Target, bacterial ribosome-binding factor A: MKRIDDVVRRVIGEALLDKVADPRIGLVSVTRVEVSPEFDTARVWVTVLGDSVVRERSLAGLRSAAPFLQSEIAKAVRMRRVPRLRFLYDDAVDRGFRVDEALRGLGPETESGETGDGDGGRSDA

Starting nanobody: QVQLVESGGGLVQAGGSLRLSCAASGSTSGIDSMGWYRQAPGKQRELVAVIFSDGSTAYADSVEGRSTISSDNAKNTVYLQLSSLKPEDTAVYYCNAIQKRPGRGPSPEDYWGQGTQVTVSS

The site on the target combined a loop, V20 to R24, with D51 and the helical stretch from S52 to F68. The nanobody's CDR3 lay along that loop and its CDR1 reached target R24, while CDR2 and nearby framework residues covered the helix around target V53 and R57. Numbering is sequential along each chain and follows no antibody scheme. No affinity was measured here; structures and outcomes alike are predictions. Each variant was built on the best design so far, the parent.

What P106F produced was weaker predicted binding. The CDR3 proline had rested against target V20 and F68, and phenylalanine added target D22, S64 and A65 plus a backbone hydrogen bond with A21. However, binder S107 and D61 lost hydrogen bonds to target A21 and D51, so fitting the ring may have cost more elsewhere than it gained.

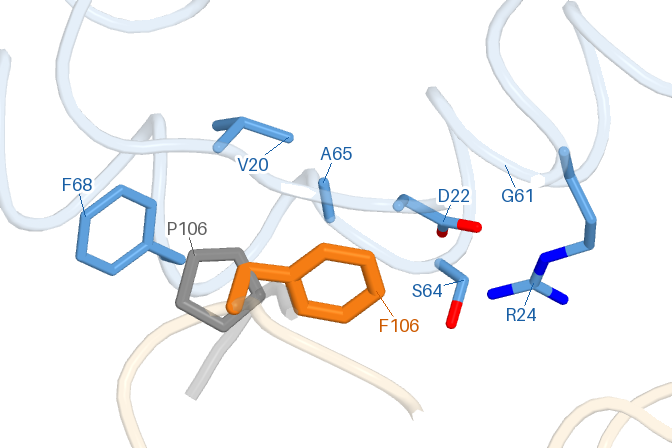
P106F near target V20, A65 and F68, with the old side chain gray, the new one orange and target residues blue. The close-ups each come from a single predicted structure, whose polar contacts are dashed; the discussion ignores those that don't recur across predictions.

With D32H, predicted affinity fell far below the parent's. This CDR1 aspartate had formed a salt bridge with target R24, which a mostly neutral histidine would be unlikely to replace. The variant could not be placed reliably on the target, so that explanation is an inference.

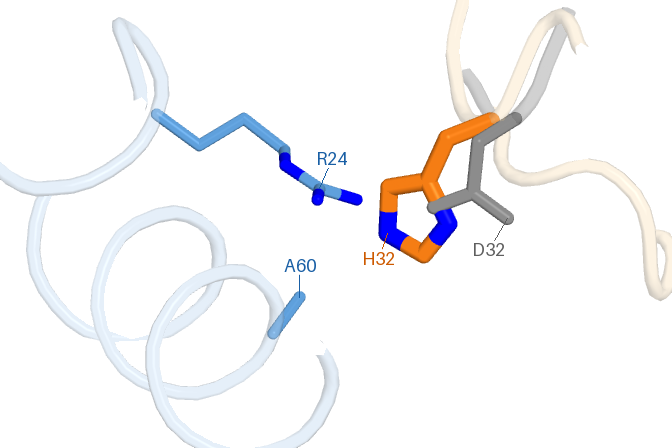
D32H laid onto the parent's pose, beside target R24 and A60.

Introduced into CDR3, P108T severely compromised the computed affinity. Proline had lain against target D22 and P23, and threonine gave no trustworthy binding geometry. Proline restricts the backbone, so it may have been shaping the loop as well as supplying contact surface.

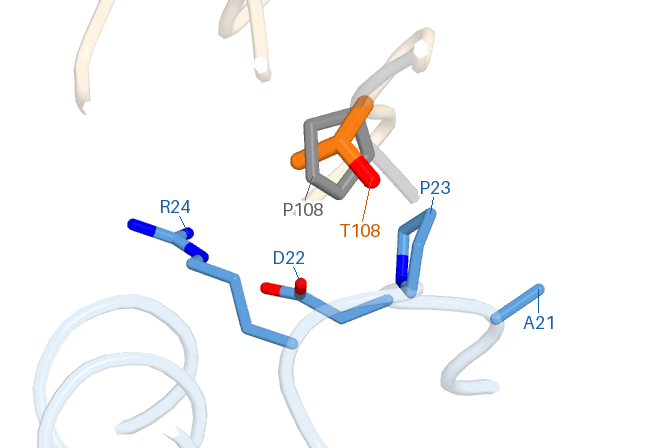
P108T superimposed on the parent's pose, with target A21 through R24.

The D110E variant was predicted to be the stronger binder and became the parent. Glutamate kept this CDR3 position's contact with target P23 and added a salt bridge to target R57, while binder F52 gained contact with target E56. One extra methylene apparently brought the same charge within reach of the arginine.

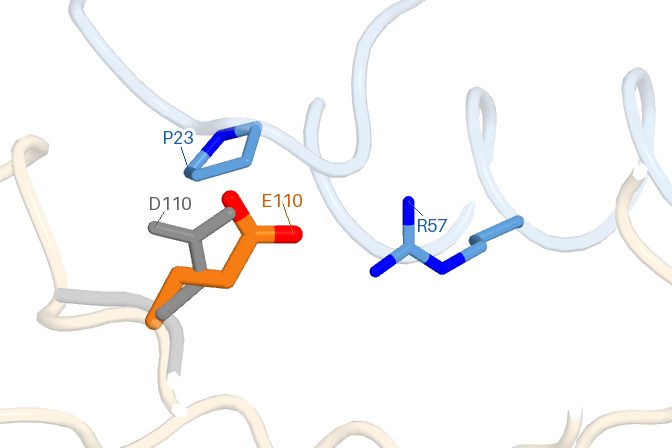
D110E with target P23 and R57.

With P106M, binding was expected to be poorer. Methionine made no lasting contact where proline had touched target V20 and F68, and binder Y37 and F52 lost some packing against the target helix. A flexible chain was probably a poor substitute for the compact ring.

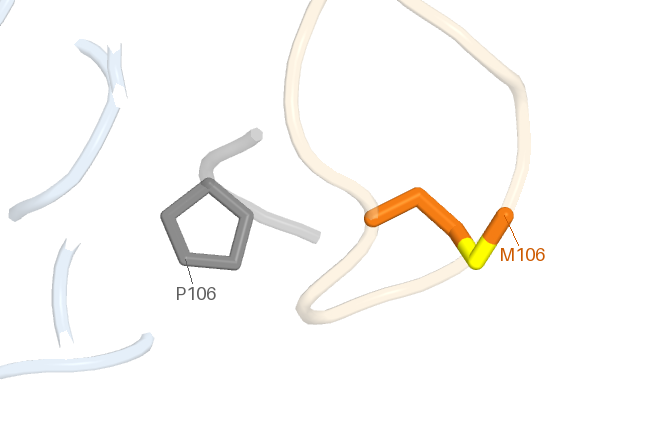
P106M, with the parent laid onto the variant's pose.

What S33T produced was tighter predicted binding, and it was carried forward. The CDR1 serine had only grazed target R24, whereas threonine both packed against it and hydrogen-bonded to it. The added methyl plausibly supplied surface and helped orient the hydroxyl. Binder V50 also picked up contact with target V53.

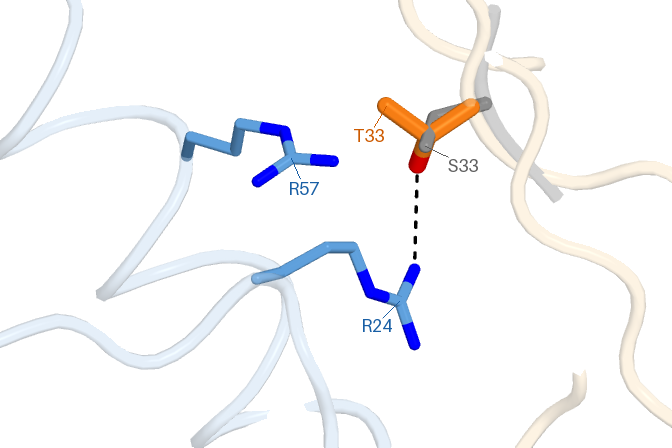
S33T with target R24 and R57.

Next came A58L, which sharply lowered the modelled affinity. This CDR2 alanine had sat against target V53 and E56. No dependable complex emerged with leucine, perhaps because there was little room for more than a methyl so close to the helix.

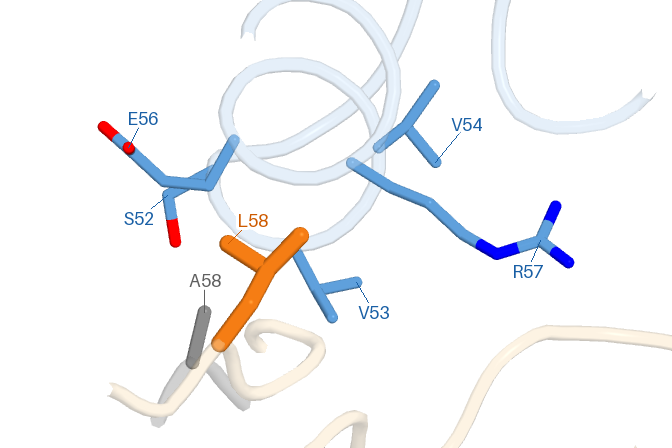
A58L laid onto the parent's pose, near target V53, E56 and R57.

Introduced into CDR2, V50L left predicted affinity about the same and was not kept. Leucine retained valine's contact with target V53 and reached target R57, but binder F52, N96 and E110 all lost interactions with that arginine. The gain and the losses seem to have cancelled.

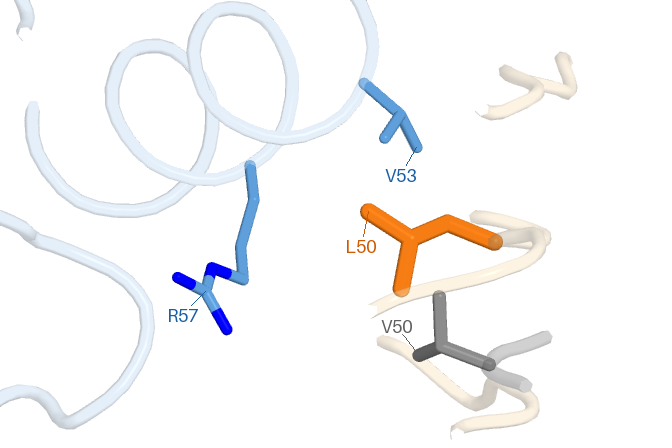
V50L with target V53 and R57.

The variant combining Y59W and P108R was computed to be much the weaker binder. It adopted a different pose. Binder R108 formed a salt bridge with target D22 and hydrogen bonds to the backbone of target A21 and S64, but lacked proline's contact with target P23 and sat near the like charge of target R24. Binder residue 59 exchanged its backbone bond to target S52 for contact with the target's own P108. Neither change was isolated, although the earlier threonine result cast suspicion on losing the proline.

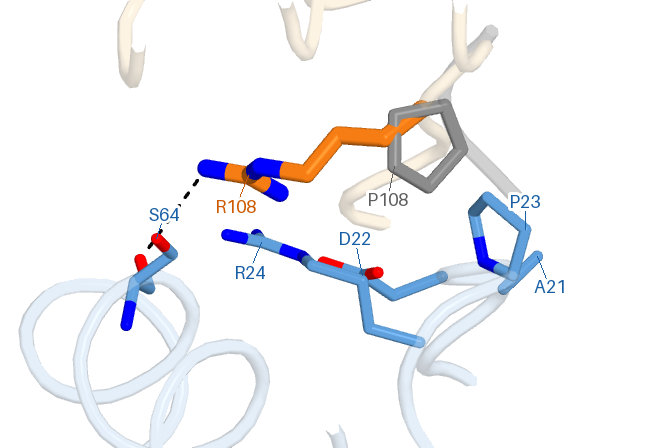
P108R near target D22, R24 and S64, with the parent laid onto the variant's pose.

When A58F and N96Y were made together, binding was expected to be far poorer. The parent's A58 had touched target V53 and E56, and its CDR3 N96 had hydrogen-bonded to target R57. The variant had no reliable placement. Crowding at position 58 would fit the leucine result, but the tyrosine may also have contributed.

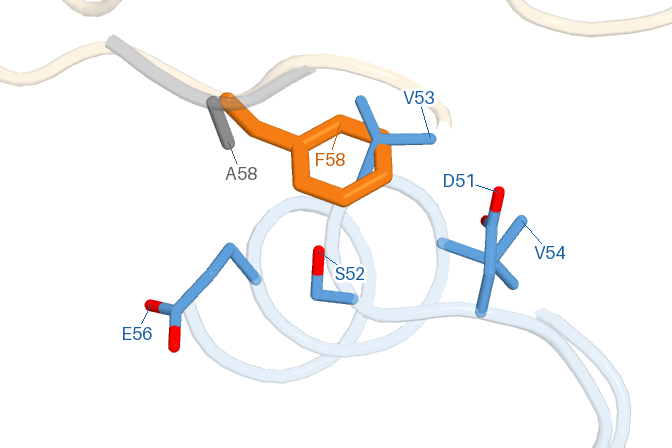
A58F superimposed on the parent's pose, near target S52, V53 and E56.

Y59D produced essentially unaltered predicted binding, so the parent stayed. The CDR2 tyrosine had made a backbone hydrogen bond to target S52, while aspartate only brushed target S52 and V53. Neither the ring nor that bond appeared essential.

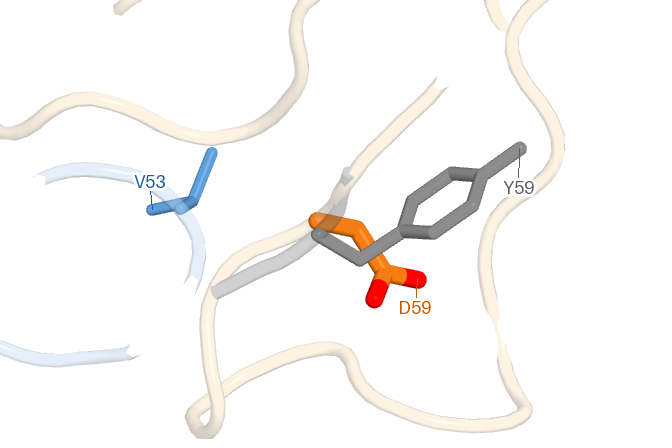
Y59D beside target V53.

For Y59G with I98L, modelled affinity dropped steeply. Besides Y59's bond to target S52, the parent had its CDR3 I98 packed against target P23 and R24. No credible pose was found for the variant. Glycine may have loosened the backbone, or leucine's different branching may have fitted the target loop badly, and the pair could not separate these possibilities.

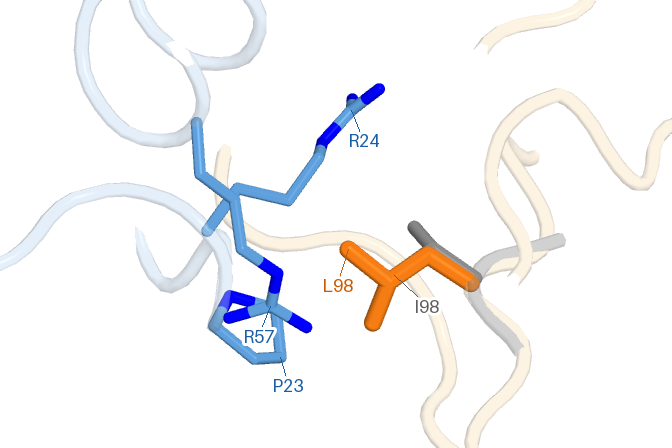
I98L laid onto the parent's pose, with target P23, R24 and R57.

Introduced alone, Y59F roughly conserved the predicted affinity and was not adopted. The backbone hydrogen bond to target S52 persisted, suggesting that the tyrosine hydroxyl contributed little.

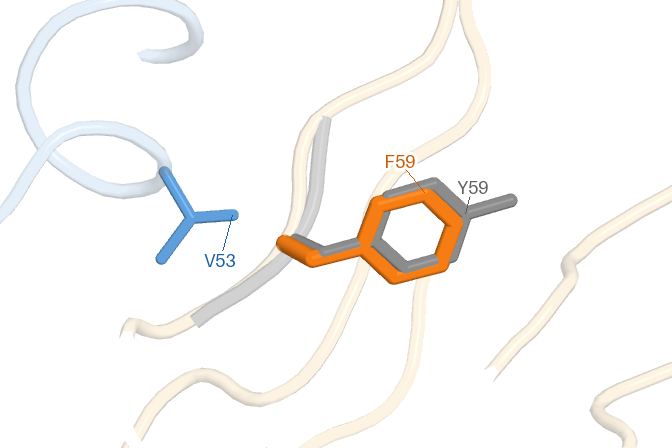
Y59F beside target V53.

The P108N variant was predicted to be by far the weaker binder. Where proline had packed against target D22 and P23, asparagine yielded no convincing complex. As with threonine and arginine, the loss of a rigid ring in CDR3 was a plausible cause.

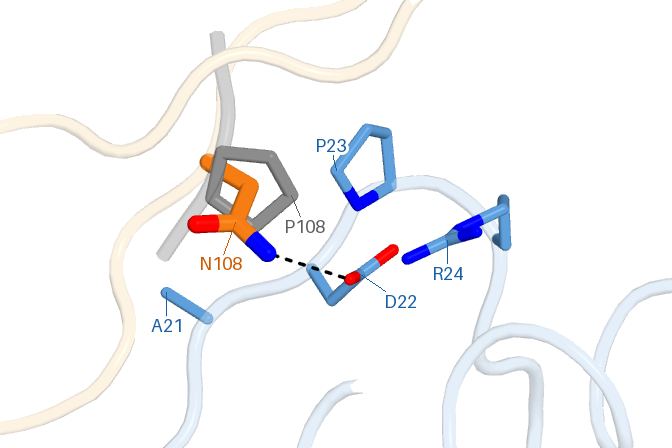
P108N with target A21 through R24.

With T33D and Y59W together, binding was expected to be better, and both entered the parent. Binder T33 had contacted target R24, whereas D33 formed salt bridges with both target R24 and R57. Binder W59 simply kept the backbone bond to target S52. Elsewhere, binder V50 shifted from target V53 to R57, S107 lost its bond to target A21, and P108 lost contact with target P23. A carboxylate between two arginines is an attractive explanation, but T33D was never tested alone.

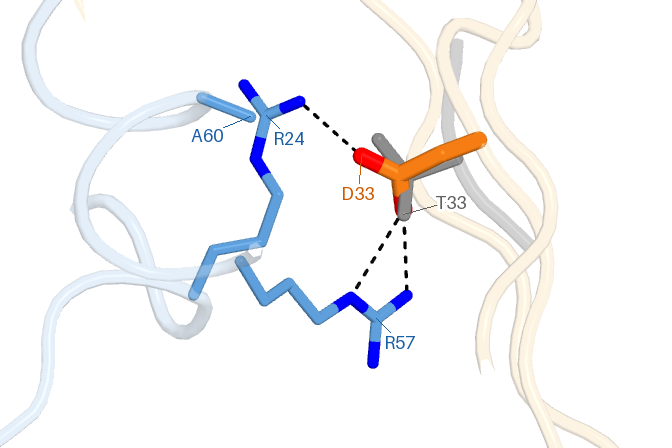
T33D with target R24, R57 and A60.

What P106F produced on this parent was about the same predicted binding, and it was not retained. Phenylalanine preserved proline's contacts with target V20 and F68 and the backbone bond it now made with target A21. It added target A65, and binder G105 gained a backbone bond to target S64. The losses seen with the earlier P106F did not accompany it here, which may explain the milder result.

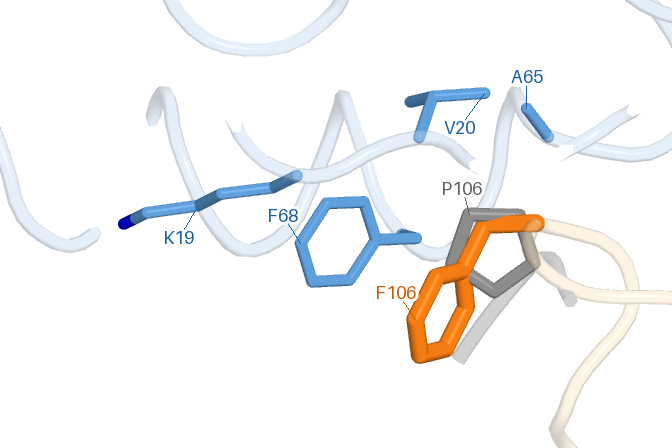
P106F with target K19, V20, A65 and F68.

Pairing N96Y with E110I lowered the computed affinity. Binder Y96 kept the hydrogen bond to target R57 and added packing, while I110 touched target P23 as glutamate had. Despite some new framework contacts, binder D33 and V50 lost their interactions with target R57, and P106 lost its backbone bond with target A21. More bulk and less negative charge around the arginine may have been responsible, though neither change can be blamed alone.

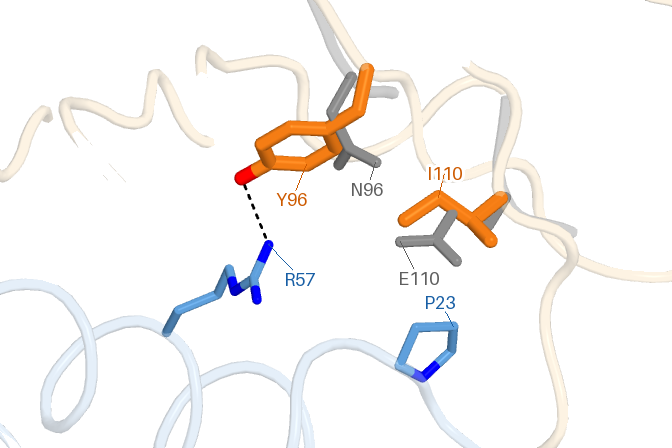
N96Y and E110I with target P23 and R57.

The best design was therefore the one from the T33D and Y59W step. It differed from the start by S33D, Y59W and D110E, had a confidently modelled interface, and was predicted to bind far better than the starting nanobody.

Its sequence: QVQLVESGGGLVQAGGSLRLSCAASGSTSGIDDMGWYRQAPGKQRELVAVIFSDGSTAWADSVEGRSTISSDNAKNTVYLQLSSLKPEDTAVYYCNAIQKRPGRGPSPEEYWGQGTQVTVSS

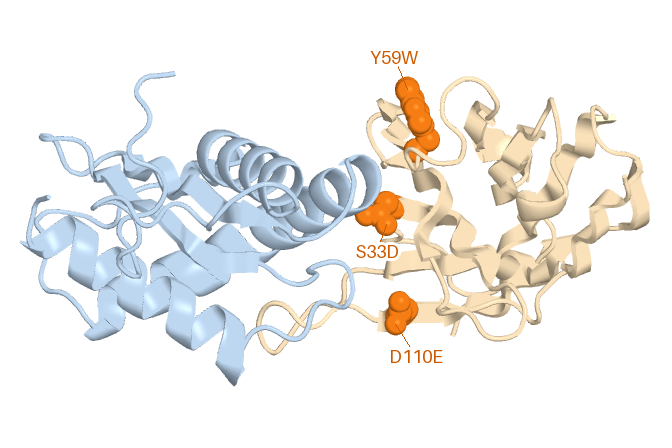
The whole final complex, with the target pale blue, the binder pale orange and the side chains that differ from the start as orange spheres.

For this target, the predictions favored acidic side chains facing its R24 and R57. Binder D32 paired with the first and D33 with both, while binder Y37 and N96 hydrogen-bonded to R57. Glutamate was preferred to aspartate at binder position 110, although its salt bridge was absent from the final model. Around these charges sat nonpolar packing, with binder L47, V50, F52 and a small A58 against the target helix, and I98, P106 and P108 along the target loop.

The predictions argued against replacing binder P108, removing the charge at 32, or enlarging 58. Nothing tried at 106 beat proline, while position 59 tolerated aromatic residues or aspartate. Extra contacts from a larger side chain were not enough by themselves, particularly where they came at the expense of existing bonds to target R57.